# Mutating a minibinder against a Eubacteriales aspartyl protease

The target is an aspartyl protease from Eubacteriales, possibly just one domain of it.

Target sequence: MRITCRDGLLFISLEVSYQGGKKTVDNVVINTGASRTVISPDAVAEIGIKYGPGDRIVGAYGIGGQQYAFEKQVEGIRFGPFRVGACNVDFGLIDPEGNINGLLGLDLLMQAGVVIDLKNLLFYEGL

Starting binder: SLREAIERVIEIMDEFIEELKELDPEEQREAIKEYAERLVEIFEDSTNPIIRHYIRLIMDFAEEADEFDAEQFIELLEAMKQSLEAALEREEQ

Modelled complex:
């Protein structure tokens, strides 16, 4: 999978599967410095992801300090050749300007077993 | 003005939390809908993206308030209040 480098950040796209719907989320930053993956609720609202009954409120570090997100289980996350089945993802405010729609954190990066090739700007599977 | 907007939201949230704690479950569900509508009216013209984000979460919650209990709503308000208080402390530095 090709990585786009711009403004000092590494960008990819990912696909979220939720309740039979699928949505490609562009402008997701690879963030190995974060333990949790966060996606903007606006980027996935059309497939019905919103704060609802039973959702946990979780703390997350965001632009300008601590922010709060809601946690929801999705049926799957896909990026490049990688597929993660049912998992919990945080949904919260990331970028008020709308230029970043997600932060792909260590939770999904490690579960998928990725190798990030910074020289060639590629994702691929480790052995 | 960001400080003033944050301080006003915190004051309103404190009032809602205290009022909710004194109501029975049926009264709480009705109050939650009223509180969400009131917050929207107060802040509908805000251009602050942090305020707009939290107001959207409150509206999403209120659309299904008959399925929520007040403890979840209070948890949401406490979380938003803590985030806004932290933002005020950074501005004072």
């Amino acid at each position: 999978m090709r990585i786009t480098c711009r403004d000092g950040l590494l960008f990819i796209s990912l696909e979220v599967s939720y309740q039979g719907g699928k949505k490609t989320v562009d402008n997701v930053v690879i963030n190995t410095g974060a333990s949790r993956t966060v996606i903007s609720p606006d980027a996935v609202a059309e497939i019905g992801i919103k704060y609802g009954p039973g959702d946990r409120i979780v703390g997350a570090y965001g632009i300008g300090g601590q922010q709060y997100a809601f946690e929801k289980q999705v049926e799957g996350i896909r990026f490049g050749p990688f597929r993660v089945g049912a998992c919990n993802v945080d949904f919260g405010l990331i970028d008020p300007e709308g230029n970043i729609n997600g932060l792909l954190g260590l939770d999904l990066l490690m579960q998928a077993g990725v190798v990030i090739d910074l020289k060639n700007l590629l994702f691929y599977e480790g052995l | 003005s960001l400080r003033e907007a944050i301080e006003r939201v915190i004051e309103i949230m404190d009032e809602f939390i205290e009022e909710l704690k004194e109501l029975d479950p049926e009264e709480q569900r009705e109050a939650i809908k009223e509180y969400a509508e009131r917050l929207v009216e107060i802040f509908e013209d805000s251009t602050n993206p942090i305020i707009r984000h939290y107001i959207r979460l409150i509206m999403d919650f209120a659309e299904e308030a008959d399925e929520f209990d007040a403890e979840q709503f209070i948890e949401l308000l406490e979380a938003m209040k803590q985030s806004l208080e932290a933002a005020l402390e950074r501005e004072e530095q």

Every structure and outcome here is a computer prediction, and none is a laboratory measurement.

1. I50→L with H53→Q — predicted call: far worse than the starting binder, our first parent. In helix 3, the binder's H53 rests against the target's G92 and L93, which I50 also brushes. The variant cannot be placed reliably on the target. Losing the flat histidine ring may matter, though leucine could share the blame.

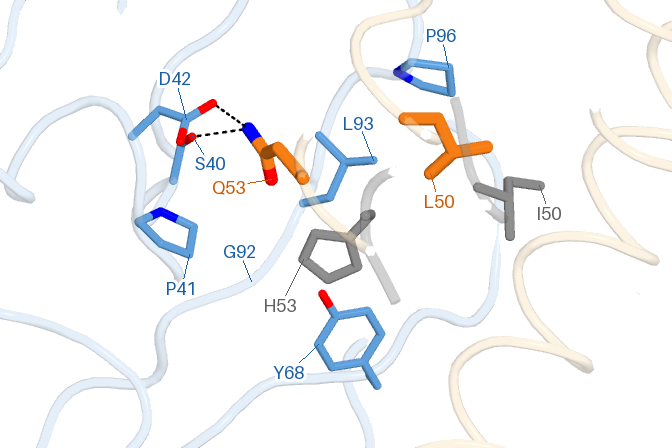
H53→Q and I50→L near the target's G92, L93 and P96, with old side chains gray, new ones orange and target residues blue. Each close-up shows one of several predicted models, with close polar atoms joined by dashes; the text goes by what most predictions agree on, which may be fewer bonds.

2. Relative to the parent, D60→A with E64→P seems to strongly disfavor complex formation in the model. Both binder acids lie near the target's K50, and without them no clear binding mode emerges. Proline also lacks a backbone NH to hydrogen-bond with, so it may disrupt helix 3.

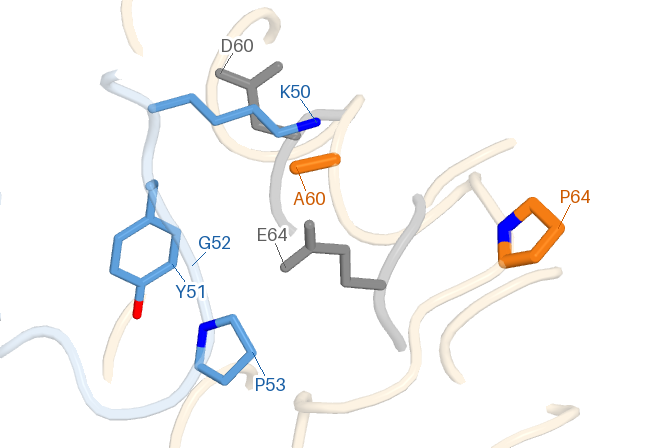
D60→A and E64→P, overlaid on the parent's pose beside the target's K50 and P53.

3. With L57→E and L76→E present, the binder's predicted hold loosens sharply. Its L57 lies against the target's Y51 and F70, while L76, in helix 4, grazes the target's Y51 and I57. The variant's placement is uncertain, plausibly because burying negative charges against these greasy side chains is costly.

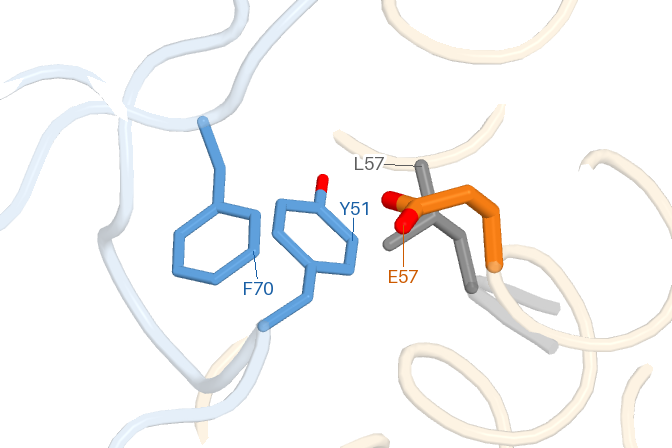
L57→E, overlaid on the parent's pose beside the target's Y51 and F70.

4. Introducing P49→R, L57→M and D60→N is expected to leave binding about intact. The arginine adds a hydrogen bond to the backbone of the target's P96 and reaches its E97, while methionine and asparagine keep their predecessors' contacts. The binder's E63 loses its salt bridge to the target's K50, so gains and losses may cancel. The parent stays.

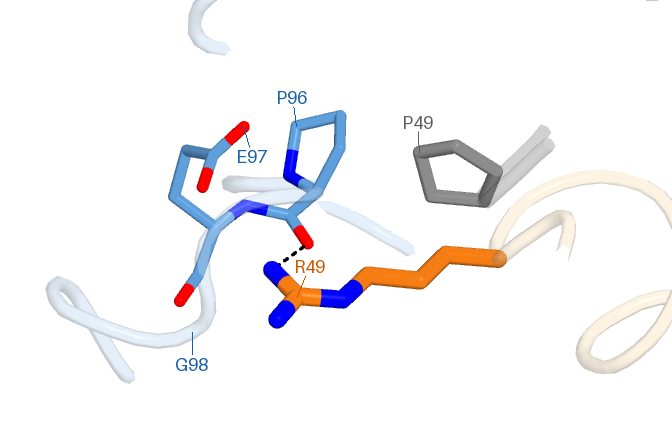
P49→R beside the target's P96, E97 and G98.

5. If I50→F, Y54→V and E64→I are made, the binder is predicted to bind worse. Valine cannot make the hydrogen bond from the binder's Y54 to the target's Q67, and it favors helices only weakly. The other two positions had only glancing contacts. With no dependable model of the complex, the cause stays open.

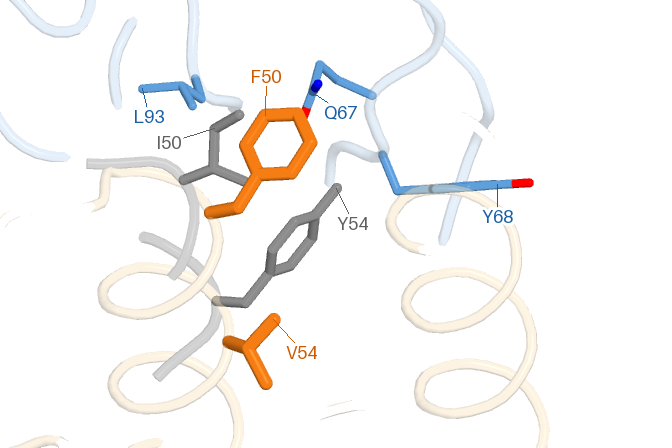
I50→F and Y54→V, overlaid on the parent's pose near the target's Q67, Y68 and L93.

6. Y54→F, F68→I and E75→L — predicted call: worse. The binder gives up the tyrosine hydroxyl near the target's Q67, a loop ring covering the target's G52 and P53, and an acid near the target's I57. Aromatic rings stack well on proline, so F68 may be missed, but the variant's position is too uncertain to tell.

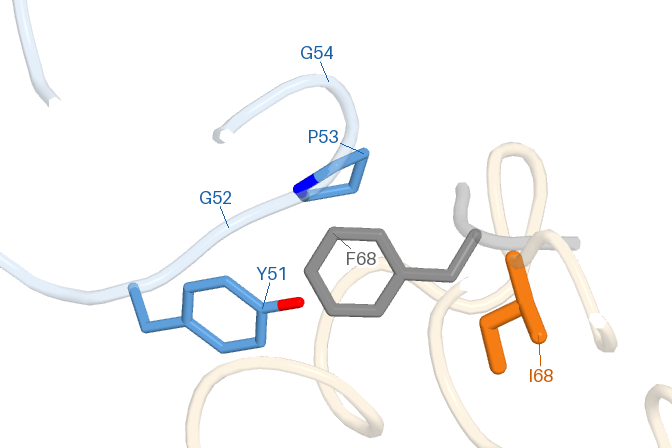
F68→I beside the target's Y51, G52 and P53.

7. Against the parent, L76→I with R90→V appears to make the modelled complex much less favorable. The binder's L76 only skims the target's Y51 and I57, as R90 does the target's G64, so the contacts hardly explain why the variant finds no convincing fit. Two new β-branched residues might weaken helix 4.

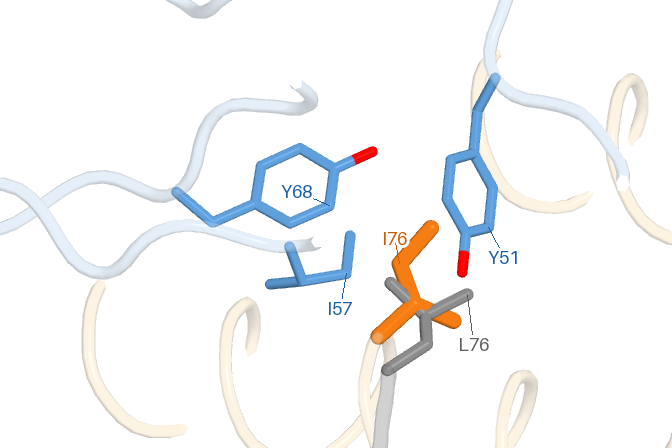
L76→I near the target's Y51, I57 and Y68.

8. Provided H53→W and E64→D are present, the predicted hold tightens. Tryptophan keeps histidine's contacts with the target's G92 and L93, extends to its P41, F70 and F91, and hydrogen-bonds to its Y68 backbone. A broad ring bearing an NH seems well suited to this largely nonpolar patch. The binder's D64 also settles against the target's P53, and its E75 bonds to the target's I57 backbone, so credit may be shared. This variant becomes the parent.

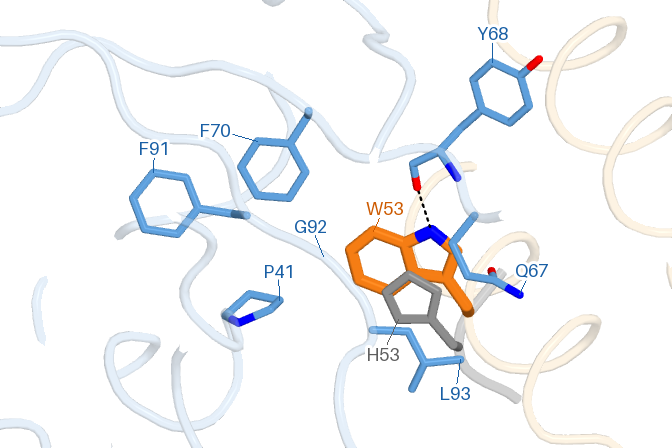
H53→W among the target's P41, Y68, F70, F91, G92 and L93.

9. Introducing P49→L, L57→M and Q72→S lowers predicted binding steeply. The first two keep their partners. In helix 4, however, the binder's Q72 had hydrogen-bonded to the target's Y51 and the backbone of its G52, G54 and D55, and serine is too short to follow. The binder's W53 and D60 also shed contacts, so the drop cannot be pinned on serine alone.

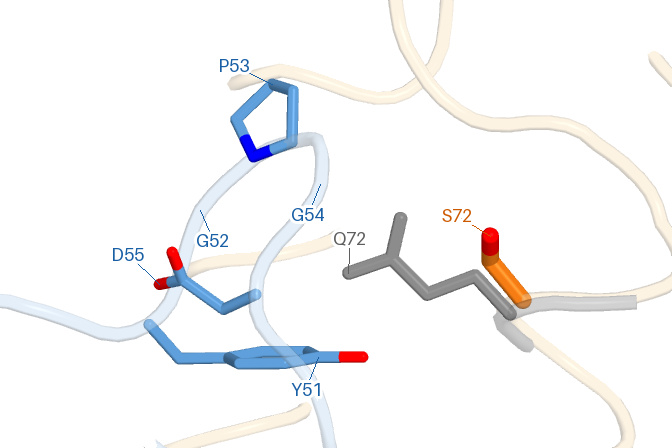
Q72→S beside the target's loop from Y51 to D55.

10. If E22→Q and D60→W are made, the binder is expected to bind better. Position 22, in helix 1, has no lasting target contact either way. The new tryptophan gives up aspartate's hydrogen bond to the target's Y51 backbone but spreads across its P41, K50, Y51 and F70, while the binder's R56 leaves that proline. Covering more nonpolar surface is the likely benefit. Both mutations carry forward.

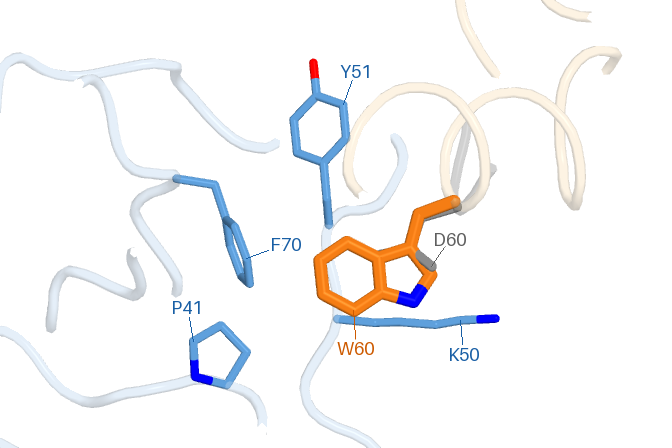
D60→W among the target's P41, K50, Y51 and F70.

11. E67→V with S83→N — predicted call: far worse. Valine loses the binder's E67 contact with the target's P53, and asparagine loses the S83 hydrogen bond to the target's Q66 backbone. The binder's Y54 and F68 also lose contacts, suggesting that changes at the rim can unsettle the wider interface.

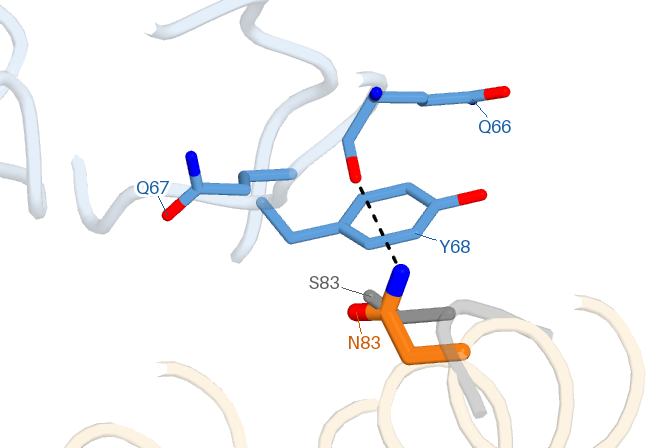
S83→N near the target's Q66, Q67 and Y68.

12. Relative to the parent, E11→K with I50→Y seems to leave predicted complex formation about unchanged. Position 11 stays clear of the target. Tyrosine leans on the target's Q67 and L93, which isoleucine only brushed, but the fuller contact brings no evident gain. Neither mutation is kept.

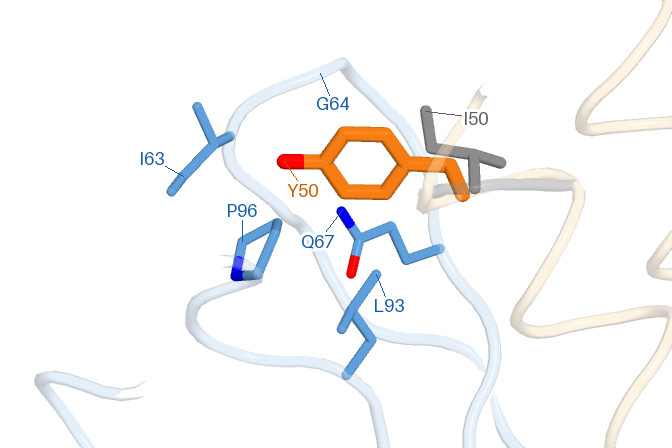
I50→Y near the target's Q67, L93 and P96.

13. With I50→Y, I58→F and Q82→D present, the binder's modelled hold tightens. Its Y50 meets the target's L93, and D82 preserves glutamine's hydrogen bond to the target's Y68. The binder's L76 now nestles against the target's Y51 and I57, though its R90 loses a backbone hydrogen bond. The new F58 makes no stable target contact but might adjust how the helices sit. Since I50→Y brought no gain in variant 12, it probably does not act alone. All three pass to the new parent.

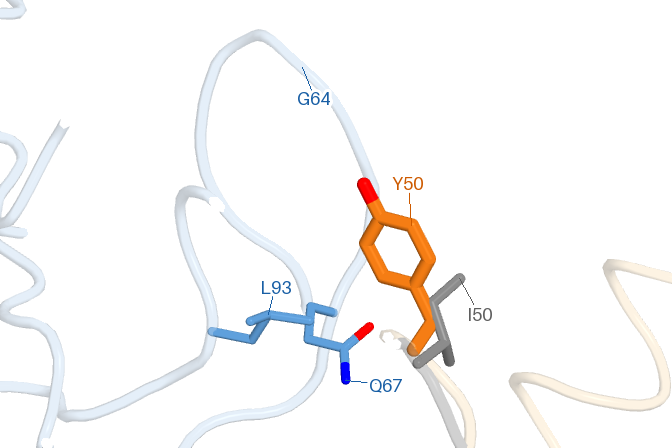
I50→Y near the target's G64, Q67 and L93.

14. Introducing E75→D and A79→N greatly lowers predicted binding. The shorter acid no longer reaches the target's I57 backbone, and asparagine puts a larger, polar group against the target's I57 and Y68. It may push helix 4 away, as the binder's D82 loses its hydrogen bond and its L57 and L76 lose nonpolar contacts.

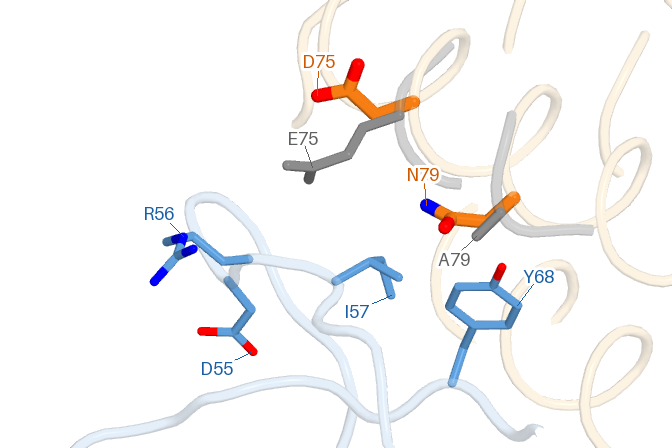
A79→N and E75→D near the target's R56, I57 and Y68.

15. If P49→E and Y50→F are made, the binder is predicted to bind far worse. Glutamate still touches the target's P96, but phenylalanine leaves the target's L93 and the whole binder shifts, costing its Q72 and L76 contacts. The missing hydroxyl or repulsion from the target's nearby E97 could be responsible.

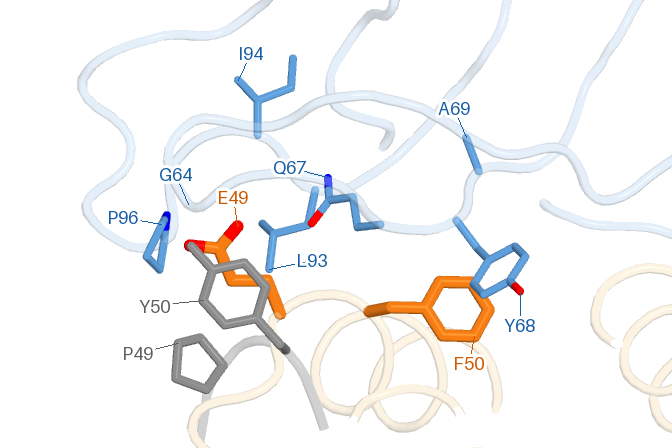
Y50→F and P49→E near the target's Q67, L93 and P96.

16. Q72→S with D82→E — predicted call: no real difference. Serine again abandons the hydrogen bonds to the target's Y51 and neighboring backbone, while glutamate keeps the bond to the target's Y68. The binder's Q72 therefore looks dispensable here, perhaps because W60 now helps cover the target's Y51, which cautions against blaming serine alone for variant 9. The parent stays.

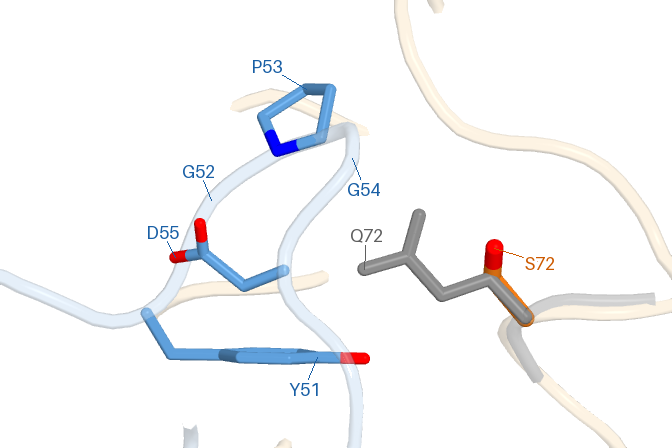
Q72→S beside the target's Y51, G52, G54 and D55.

17. Compared with the parent, Y50→V with W53→L seems to strongly disfavor the predicted complex. Both helix 3 rings give way to smaller aliphatic side chains, and no trustworthy binding mode remains. Leucine probably cannot span the target's P41, F70, F91 and L93 as tryptophan does, and its side chain cannot hydrogen-bond to the target's Y68 backbone.

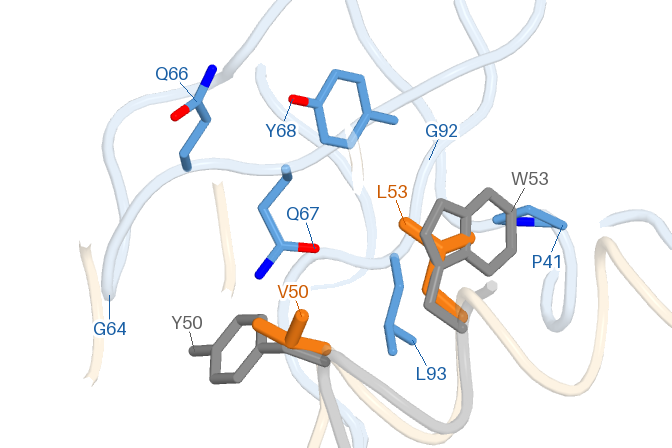
W53→L and Y50→V near the target's P41, Y68, G92 and L93.

The best design overall is variant 13, carrying E22→Q, I50→Y, H53→W, I58→F, D60→W, E64→D and Q82→D. It is predicted to bind far better than the starting binder, with a confidently modelled interface.

Final binder: SLREAIERVIEIMDEFIEELKQLDPEEQREAIKEYAERLVEIFEDSTNPYIRWYIRLFMWFAEDADEFDAEQFIELLEAMKDSLEAALEREEQ

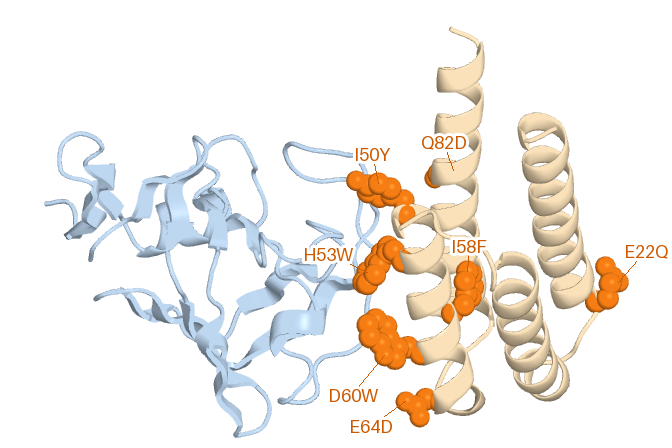
The whole final complex, with the target pale blue, the binder pale orange and side chains that differ from the start as orange spheres.

The predictions favor large aromatics along the binder's helix 3: W53 over the target's P41, F70, F91 and L93, and W60 over its P41, K50, Y51 and F70. Between them, binder position 57 suits a nonpolar side chain. At the edges, the binder's Y50 meets the target's L93, its F68 covers the target's P53, its E63 and D64 pair with the target's K50, and its R56 pairs with the target's D42.

On helix 4, the favored arrangement is a long E75 reaching the target's I57 backbone, leucine at 76, a small A79 against the target's Y68, and a hydrogen-bonding residue at 82. The binder's Q72 is well connected but can be replaced in some settings.

The predictions argue against losing the ring at binder position 53, burying acids at 57 and 76, putting proline inside helix 3, and shortening 75 while enlarging 79. Because every variant combines mutations, each single-position preference remains an inference.